Target, very short patch repair endonuclease from bacteria: MADVHDAPTRSRNMAAIRGADTGPELRIRRALHARGFRYRLHVKTLPGKPDLVFPGLGAVVFINGCFWHGHDCALFKWPKSREDFWRAKISGNIARDAAQFTELRARGWRVARVWDCALRGREKRPFDEVISQLSLWLRSDRPETDLTGRGAE

Starting binder, a nanobody (VHH) of 126 residues: QVQLVESGGGLVQAGDSLRLSCAASGRMAQTFIHAWFRQAPGKEREFVAAILWTDHHFYYADSVRGRFTISKDNAKNTVNLRMNSLKSEDTAIYYCAAWIHTPRYEVYMMRQSWYWGQGTQVTVSS

A model of the two together, with the target as the first chain:
């Protein structure tokens, strides 16, 4: 999810967001568009409401925060306070993700997940490497892929 | 590590009921999700149902909602799937699965966060 602390005042924040790459989703979209990919946004009827939908390729892409989706990597640690609340919240997200992923696959969609640890933190990969791997997958016939940080390989 | 062993599969007729059990052993204190998945011949593995250990919340695939019931017996450390009004489309290998928090390390986490049983065959004849 976008970081509300990255930008200056509200007015400047809105202008900067419209004119700059202010999140992993926008950064990935611009890079893929530059490579000739065409995607749709706002396809809210698909399970999980994927961040990017490529109807011509039969593919969807999720850009997942590692904490919210319980990804076992350097960016995830169980919170020490309110443990029952966070365990219930994160486990619910993981179960929902599993259900949505399998439904998308059953409908014939190819599914890619780009994990936050690939893009930030000490285990991040070069952005061009992530985009190149995603581009290769999009042009392939492989049914799924996970793009993760170096430590999750 | 966690071991999951399914039982209760078999051959039944459409409209029948069947109860699957999943015996779990190992590091179960860290298990946060117990789930059933299934895979029909020539198809992708699909989600069937899940139960959250701490909240007793239940999730069901639309294709089984109202017919299947997932439950957990903490005393026996088993997770059960009661399948009513079975249809030929329910024919599949059923896998018990558990999502378990593991320590951070260099291996692919999503595969190591989900543990899978060997599966039990359910065949529904018309």
């Amino acid at each position: 999810m976008a970081d509300v602390h990255d930008a200056p005042t509200r007015s400047r924040n809105m202008a900067a967001i419209r004119g700059a790459d202010t999140g992993p989703e926008l950064r990935i979209r611009r890079a893929l568009h530059a490579r000739g990919f065409r995607y749709r946004l706002h396809v809210k009827t698909l399970p999980g409401k994927p961040d990017l939908v490529f109807p011509g390729l039969g593919a969807v892409v999720f850009i997942n925060g590692c904490f919210w989706h319980g990804h076992d990597c350097a960016l995830f640690k169980w919170p020490k306070s309110r443990e029952d609340f966070w365990r219930a919240k994160i486990s619910g997200n993981i179960a929902r993700d599993a259900a949505q992923f399998t439904e998308l696959r059953a409908r014939g969609w190819r599914v890619a997940r780009v994990w936050d640890c690939a893009l930030r933190g000490r285990e991040k990969r070069p952005f061009d490497e992530v985009i190149s791997q995603l581009s290769l997958w999009l042009r392939s016939d492989r049914p799924e892929t996970d793009l993760t940080g170096r430590g999750a390989e | 590590q966690v071991q999951l062993v399914e039982s209760g599969g078999g051959l039944v007729q459409a409209g029948d009921s069947l109860r699957l059990s999943c015996a779990a052993s190992g590091r179960m204190a860290q298990t946060f999700i117990h789930a059933w998945f299934r895979q029909a011949p020539g198809k992708e593995r699909e989600f069937v149902a899940a139960i959250l250990w701490t909240d007793h919340h239940f999730y069901y695939a639309d294709s089984v909602r109202g017919r299947f019931t997932i439950s957990k017996d903490n005393a026996k450390n088993t997770v059960n799937l009661r399948m009513n009004s079975l249809k030929s489309e329910d024919t599949a290998i059923y896998y018990c699965a558990a999502w378990i928090h593991t320590p951070r390390y260099e291996v692919y986490m999503m595969r190591q966060s989900w543990y899978w049983g060997q599966g039990t065959q359910v065949t529904v004849s018309s």

The site combined a helical face of the target with a neighboring loop carrying F76 and W78. In the starting model, binder F32, I33, L52 and Y59 lay along the helix from target R87 to R96, while framework residues F37, E44 and F47 met its continuation toward target R105. CDR3 reached the loop through binder W99 and H101.

All structures and effects on binding described here were computed, and none was measured. Residues are numbered sequentially along each chain, without an antibody numbering scheme. Mutations always refer to the binder, and the parent is the leading design at the time, beginning with the starting sequence.

## Variant 1: D55V, P103F and Y105W

The combination of D55V in CDR2 with P103F and Y105W in CDR3 came out behind the starting design in the prediction. None of the original residues had a steady contact with the target, and the variant could not be placed reliably. The added hydrophobic bulk may have disturbed the loops, but the contacts offered no explanation.

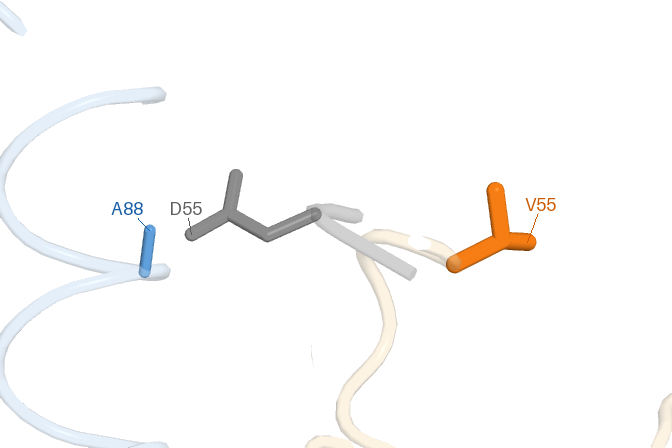
D55V near target A88, with the variant laid onto the parent's pose and the old side chain gray, the new one orange and the target blue. Each close-up shows one of several predicted models, with close polar atoms joined by dashes; the text counts only contacts that most of the models share.

## Variant 2: W99D, R104N and M110L

Changing CDR3 with W99D, R104N and M110L was predicted to weaken binding. Binder W99 had rested against target W78 and I94, R104 had sat near the like charge of target R122, and M110 had no lasting contact. No dependable pose emerged. Burying an aspartate against nonpolar residues plausibly cost more than relieving the repulsion gained, although the mutations were not separated.

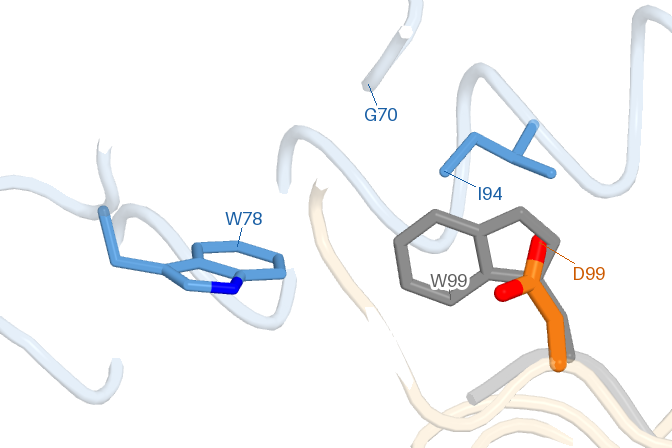
W99D laid onto the parent's pose, with target G70, W78 and I94.

## Variant 3: P103V, Y105E and S113A

Together, the CDR3 mutations P103V, Y105E and S113A were predicted to be damaging. Of the original residues, only S113 had reached the target, grazing D72, and the variant's placement was uncertain. Proline restricts the backbone, so losing it may have loosened the loop; direct contacts did not account for the result.

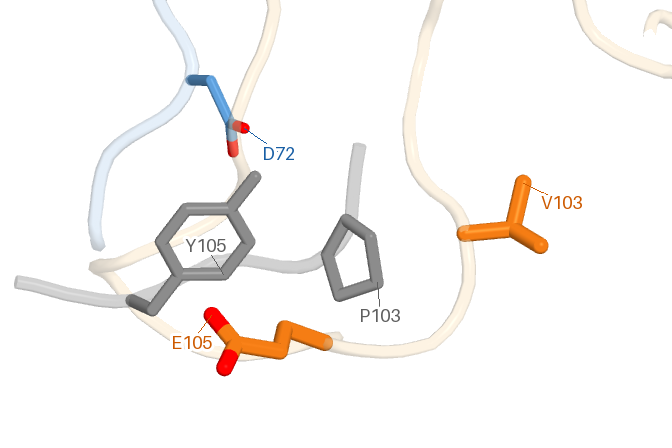
Y105E and P103V superimposed on the parent's pose, with target D72.

## Variant 4: L52I, W99Y and M109R

With L52I in CDR2 and W99Y and M109R in CDR3, the nanobody was predicted to bind more tightly, and this variant became the parent. Binder I52 met target S91 as leucine had. Y99 kept the contact with target I94 but gave up W78. Where M109 had made no steady contact, arginine donated a hydrogen bond to the backbone of target G151. That bond or the smaller aromatic ring could have helped, but neither was tested alone.

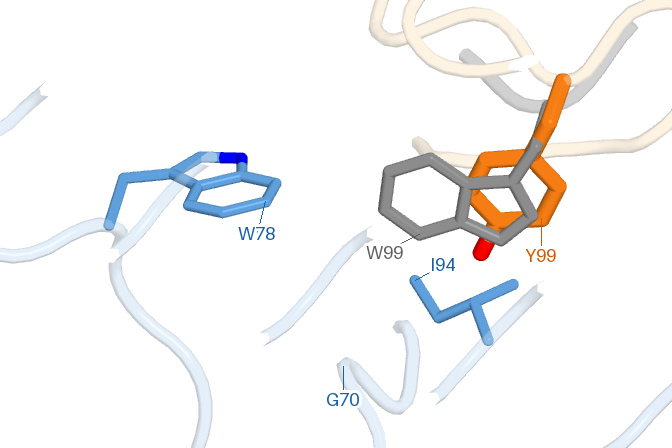
W99Y beside target G70, W78 and I94.

## Variant 5: T102P

T102P, in CDR3, fell far behind the new parent in the prediction. The threonine had no persistent target contact, yet replacing it left the complex without a reliable pose. Proline removes a backbone NH and, placed just before binder P103, probably forced an unsuitable shape on the loop.

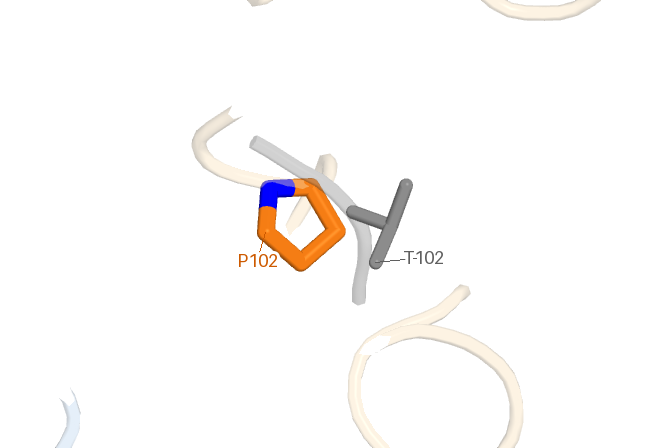
T102P, with no target residue close enough to be drawn.

## Variant 6: S113Y

The single CDR3 mutation S113Y was predicted to be severely damaging. The serine made no steady target contact in this parent, and the tyrosine variant had no well-defined placement. Lost contacts therefore explained nothing; a large ring may simply have lacked room.

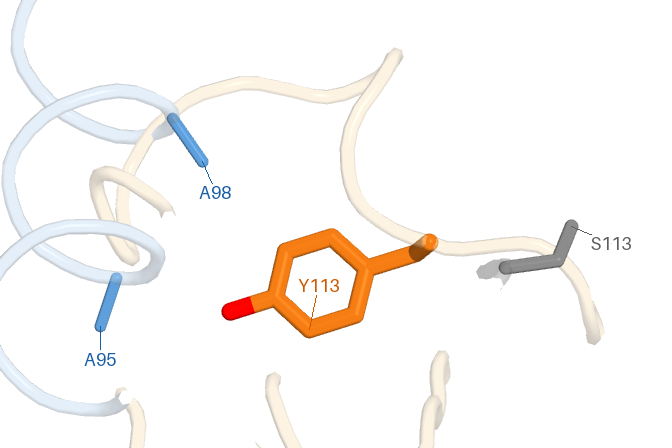
S113Y laid onto the parent's pose, near target A95 and A98.

## Variant 7: Q112Y

Much weaker binding was predicted for Q112Y in CDR3. The glutamine had hydrogen-bonded to target W78 and the backbone of G70, lain against F76, and bonded through its own backbone to D72. With tyrosine, the pose became uncertain. A slender amide can both donate and accept hydrogen bonds in a tight space, an arrangement the rigid ring probably could not reproduce.

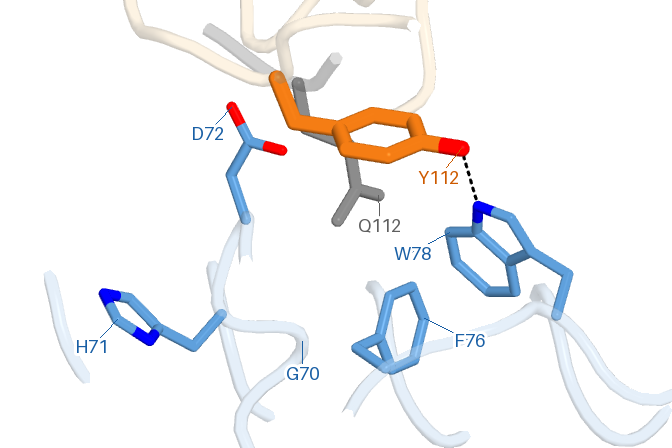
Q112Y among target G70, H71, D72, F76 and W78.

## Variant 8: I33S and S113Y

Pairing I33S in CDR1 with S113Y also came out far behind in the prediction, with no trustworthy pose. Binder I33 had covered target S91, I94 and A95, a largely nonpolar patch that serine would fill poorly. However, S113Y had already been very costly alone, so the effect of I33S remained unknown.

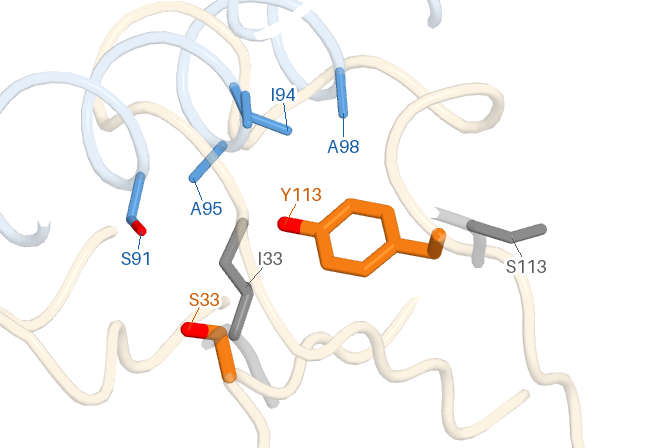
I33S and S113Y overlaid on the parent's pose, with target S91, I94, A95 and A98.

## Variant 9: F32V

F32V, in CDR1, was predicted to bind far more weakly. The phenylalanine had touched both target W78 in the loop and R87 in the helix, whereas the valine variant could not be positioned with confidence. An aromatic face suits both an indole and an arginine side chain, and valine was probably too short to span them.

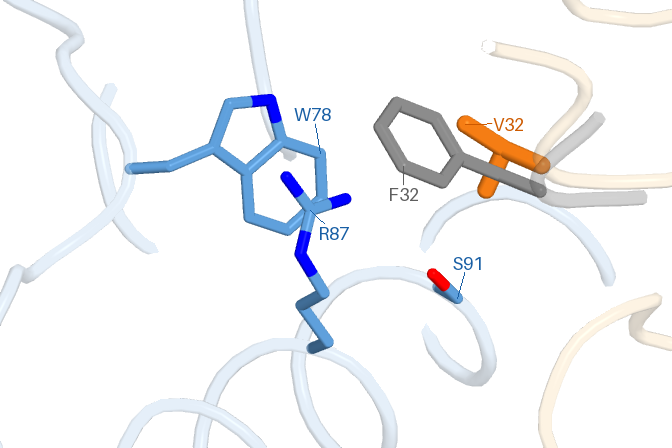
F32V with target W78, R87 and S91.

## Variant 10: I52G and T54S

The CDR2 pair I52G and T54S came out far ahead in the prediction and was carried forward. Glycine only brushed target S91, against which isoleucine had rested, and position 54 had no steady contact before or after. Elsewhere, binder F32 gained target I90 and I94 and binder F47 gained target A98, while binder E44 lost its packing against target R105. Removing bulk may have let the helix settle closer to its aromatic partners, though the share due to each mutation was unresolved.

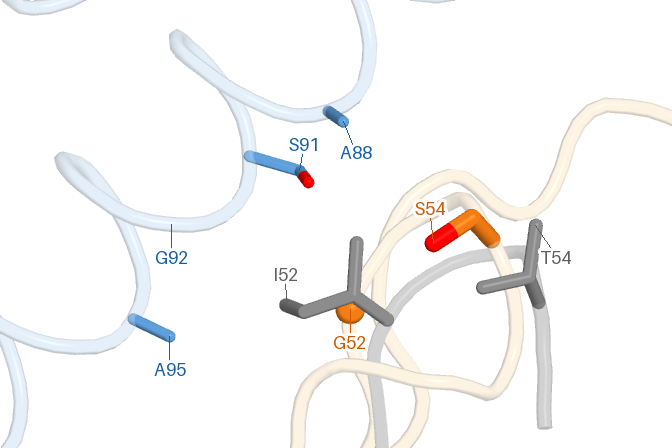
I52G and T54S near target A88, S91, G92 and A95.

## Variant 11: I33F, Y99D and Y105W

Introducing I33F, Y99D and Y105W was predicted to be highly damaging, and no reliable pose remained. Binder I33 and Y99 had both contacted target I94. In this parent, binder Y105 also lay against target K77 and hydrogen-bonded to the backbone of W78. Crowding at 33, a charge at 99 or loss of the hydroxyl at 105 could each have contributed.

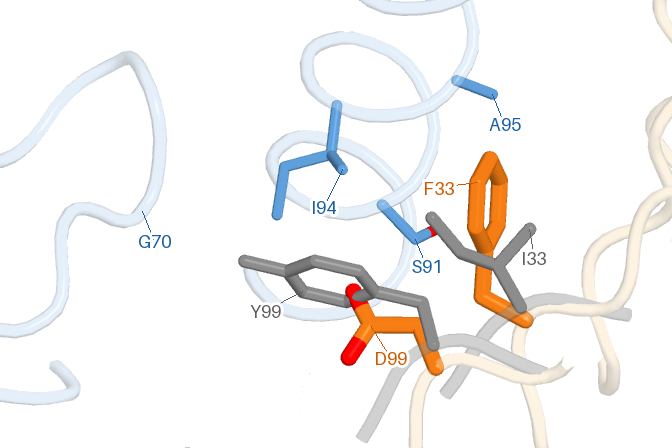
I33F and Y99D laid onto the parent's pose, with target G70, S91, I94 and A95.

## Variant 12: Y108S

Y108S, in CDR3, was predicted to be advantageous and gave the next parent. Neither tyrosine nor serine held a steady target contact, but binder R104 now lay against target D72. The benefit thus appeared indirect, perhaps because the smaller residue let CDR3 fit the target loop more closely.

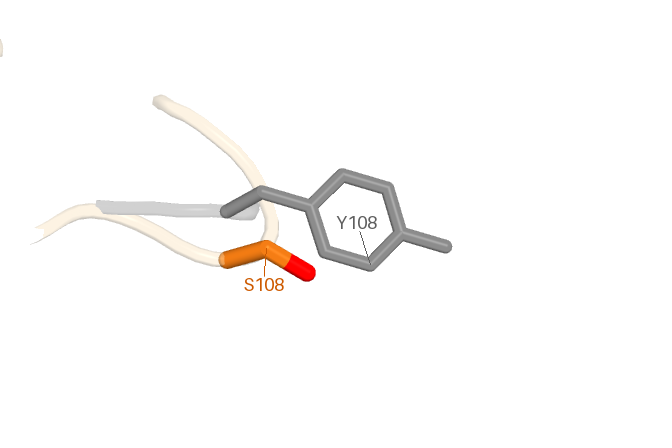
Y108S, with no target residue within drawing range.

## Variant 13: G52A and P103V

Combining G52A with P103V led to much weaker predicted binding. Alanine restored packing against target S91, but valine lost the contacts that proline had by then formed with target F76 and W78. Binder Y105 also released target K77 and W78, and binder W114 replaced F47 against target A98. Proline's ring probably supported this part of CDR3, although the added methyl at 52 may also have shifted the binder.

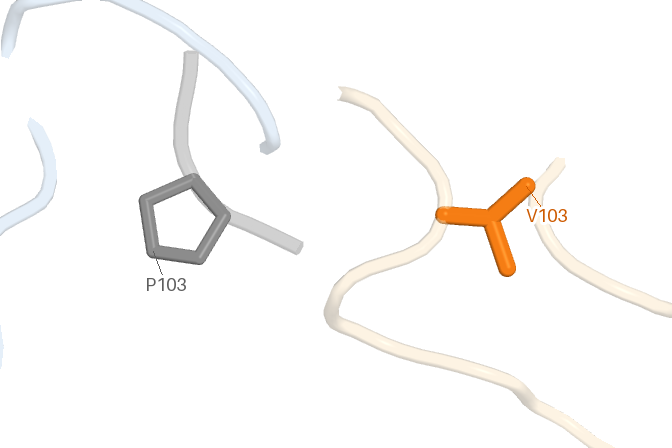
P103V with the parent laid onto the variant's pose and no target residue near enough to be drawn.

## Variant 14: Y105G

On its own, Y105G came out behind in the prediction. Glycine retained neither the contact with target K77 nor the hydrogen bond to the W78 backbone. Binder R104 also left target D72 and formed a salt bridge with target E123, which evidently did not compensate. The tyrosine seemed both to grip the target and to orient its neighbor.

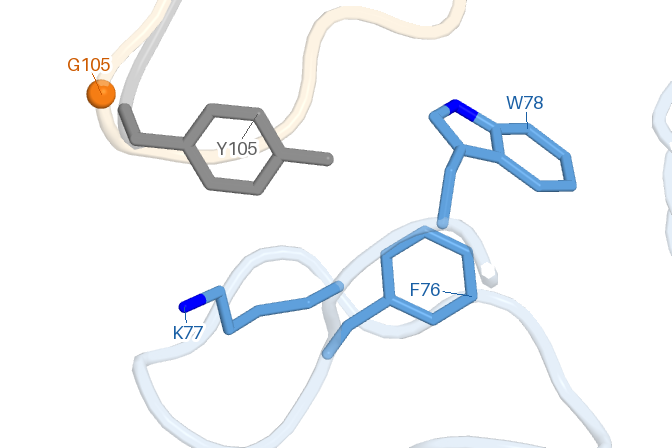
Y105G beside target F76, K77 and W78.

## Variant 15: Y59G, Y99W and R109L

A variant carrying Y59G, Y99W and R109L was predicted to bind far more weakly, and its placement was doubtful. Binder Y59 had covered target G92, A95 and R96, Y99 had met target I94, and R109 now formed a salt bridge with target D72. Glycine removed a broad surface and leucine a complementary charge, either a plausible cause. The return to tryptophan could not be judged separately.

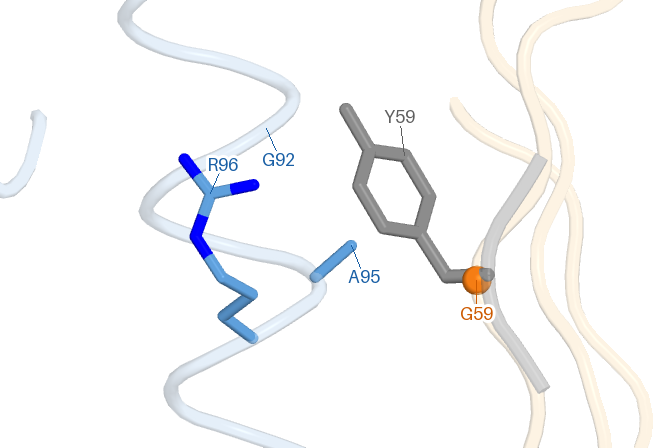
Y59G superimposed on the parent's pose, with target G92, A95 and R96.

## Variant 16: A50F, G52V and Y59L

The CDR2 mutations A50F, G52V and Y59L fell well behind in the prediction, a large loss that left no dependable pose. Binder A50 and G52 had only grazed target A95 and S91, respectively. Enlarging both may have held the helix away, while leucine lacked the flat ring that Y59 had laid over target G92.

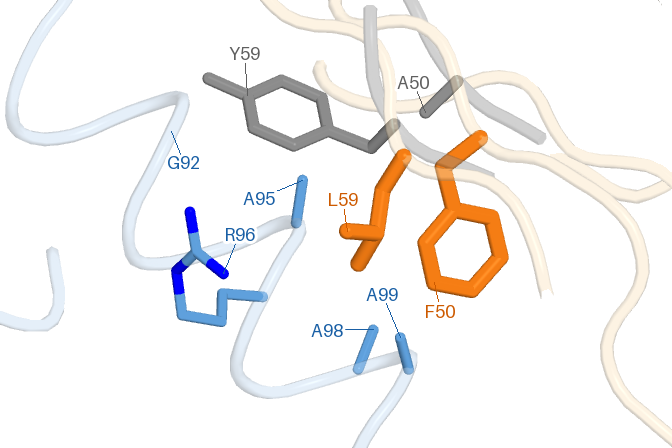
Y59L and A50F with target G92, A95, R96, A98 and A99.

## Variant 17: W53Q

W53Q, in CDR2, was predicted to be strongly damaging. Tryptophan had lain against target R87 and A88 and hydrogen-bonded through its backbone to S91. Glutamine made only glancing contact with target R87 and S91. Because even the backbone bond disappeared, the indole probably held this segment against the helix.

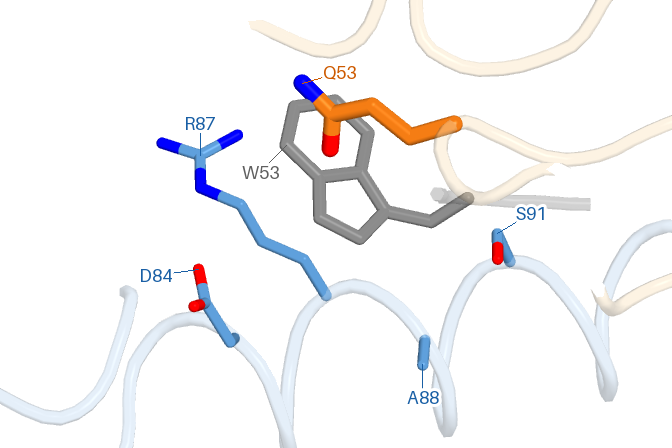
W53Q near target D84, R87, A88 and S91.

## Variant 18: W53D, Y59N and Y99W

With W53D, Y59N and Y99W, predicted binding was far weaker and the pose unreliable. Small polar residues replaced the rings that had covered target R87 and A88 and target G92, A95 and R96, while the ring against target I94 grew. Aspartate might in principle have paired with target R87, but the result was consistent with a need for broad aromatic surfaces here.

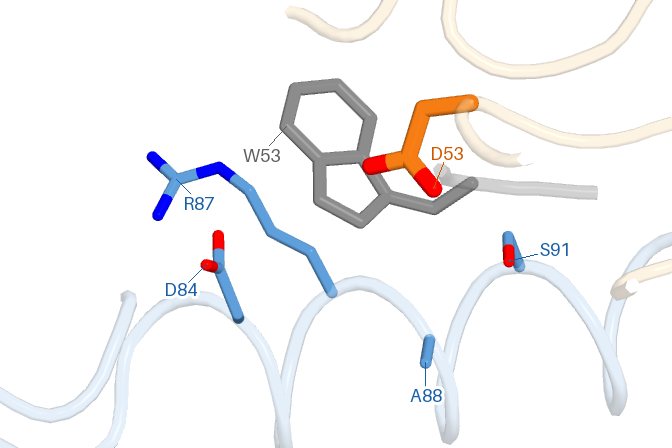
W53D laid onto the parent's pose, with target D84, R87, A88 and S91.

## The resulting design

Variant 12 was the best overall. It differed from the start by L52G, T54S, W99Y, Y108S and M109R, came out far ahead of it in the prediction, and had a confidently modelled interface.

Final sequence: QVQLVESGGGLVQAGDSLRLSCAASGRMAQTFIHAWFRQAPGKEREFVAAIGWSDHHFYYADSVRGRFTISKDNAKNTVNLRMNSLKSEDTAIYYCAAYIHTPRYEVSRMRQSWYWGQGTQVTVSS

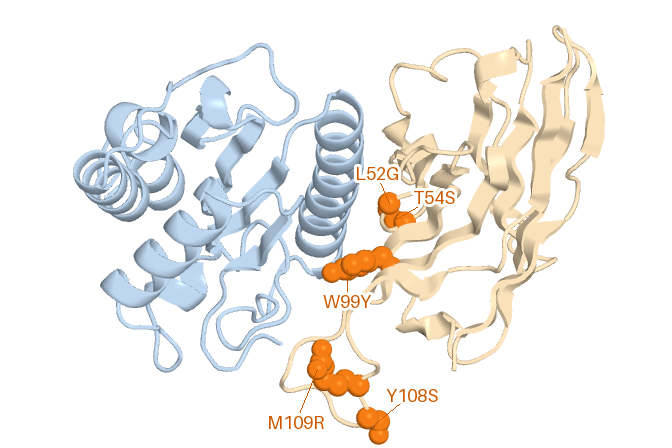
The whole final complex, with the target pale blue, the binder pale orange and side chains that differ from the start as orange spheres.

Along the target helix, the predictions favored broad hydrophobic coverage. Single mutations supported aromatic rings at binder F32, bridging to target W78, and at W53, over target R87 and A88. Binder I33, Y59 and Y99 covered the surface around target I94 and A95, though they were changed only in combinations. The framework extended the interface, with binder F47 against target A98, A99 and T102 and binder E44 paired with target R105.

At the target loop, the predictions favored precise polar contacts beside ring packing. Binder H101 and P103 met target F76 and W78, Y105 and Q112 hydrogen-bonded to the target backbone, and R104 and R109 supplied positive charge for target D72.

Small residues, namely G52, S54 and S108, were favored at the margins, apparently leaving room for these contacts. The models argued against proline at binder position 102, tyrosine at 112 or 113, and removing the rings at 32, 53 or 105, and less directly against aspartate at 99 or added bulk at 50 and 52.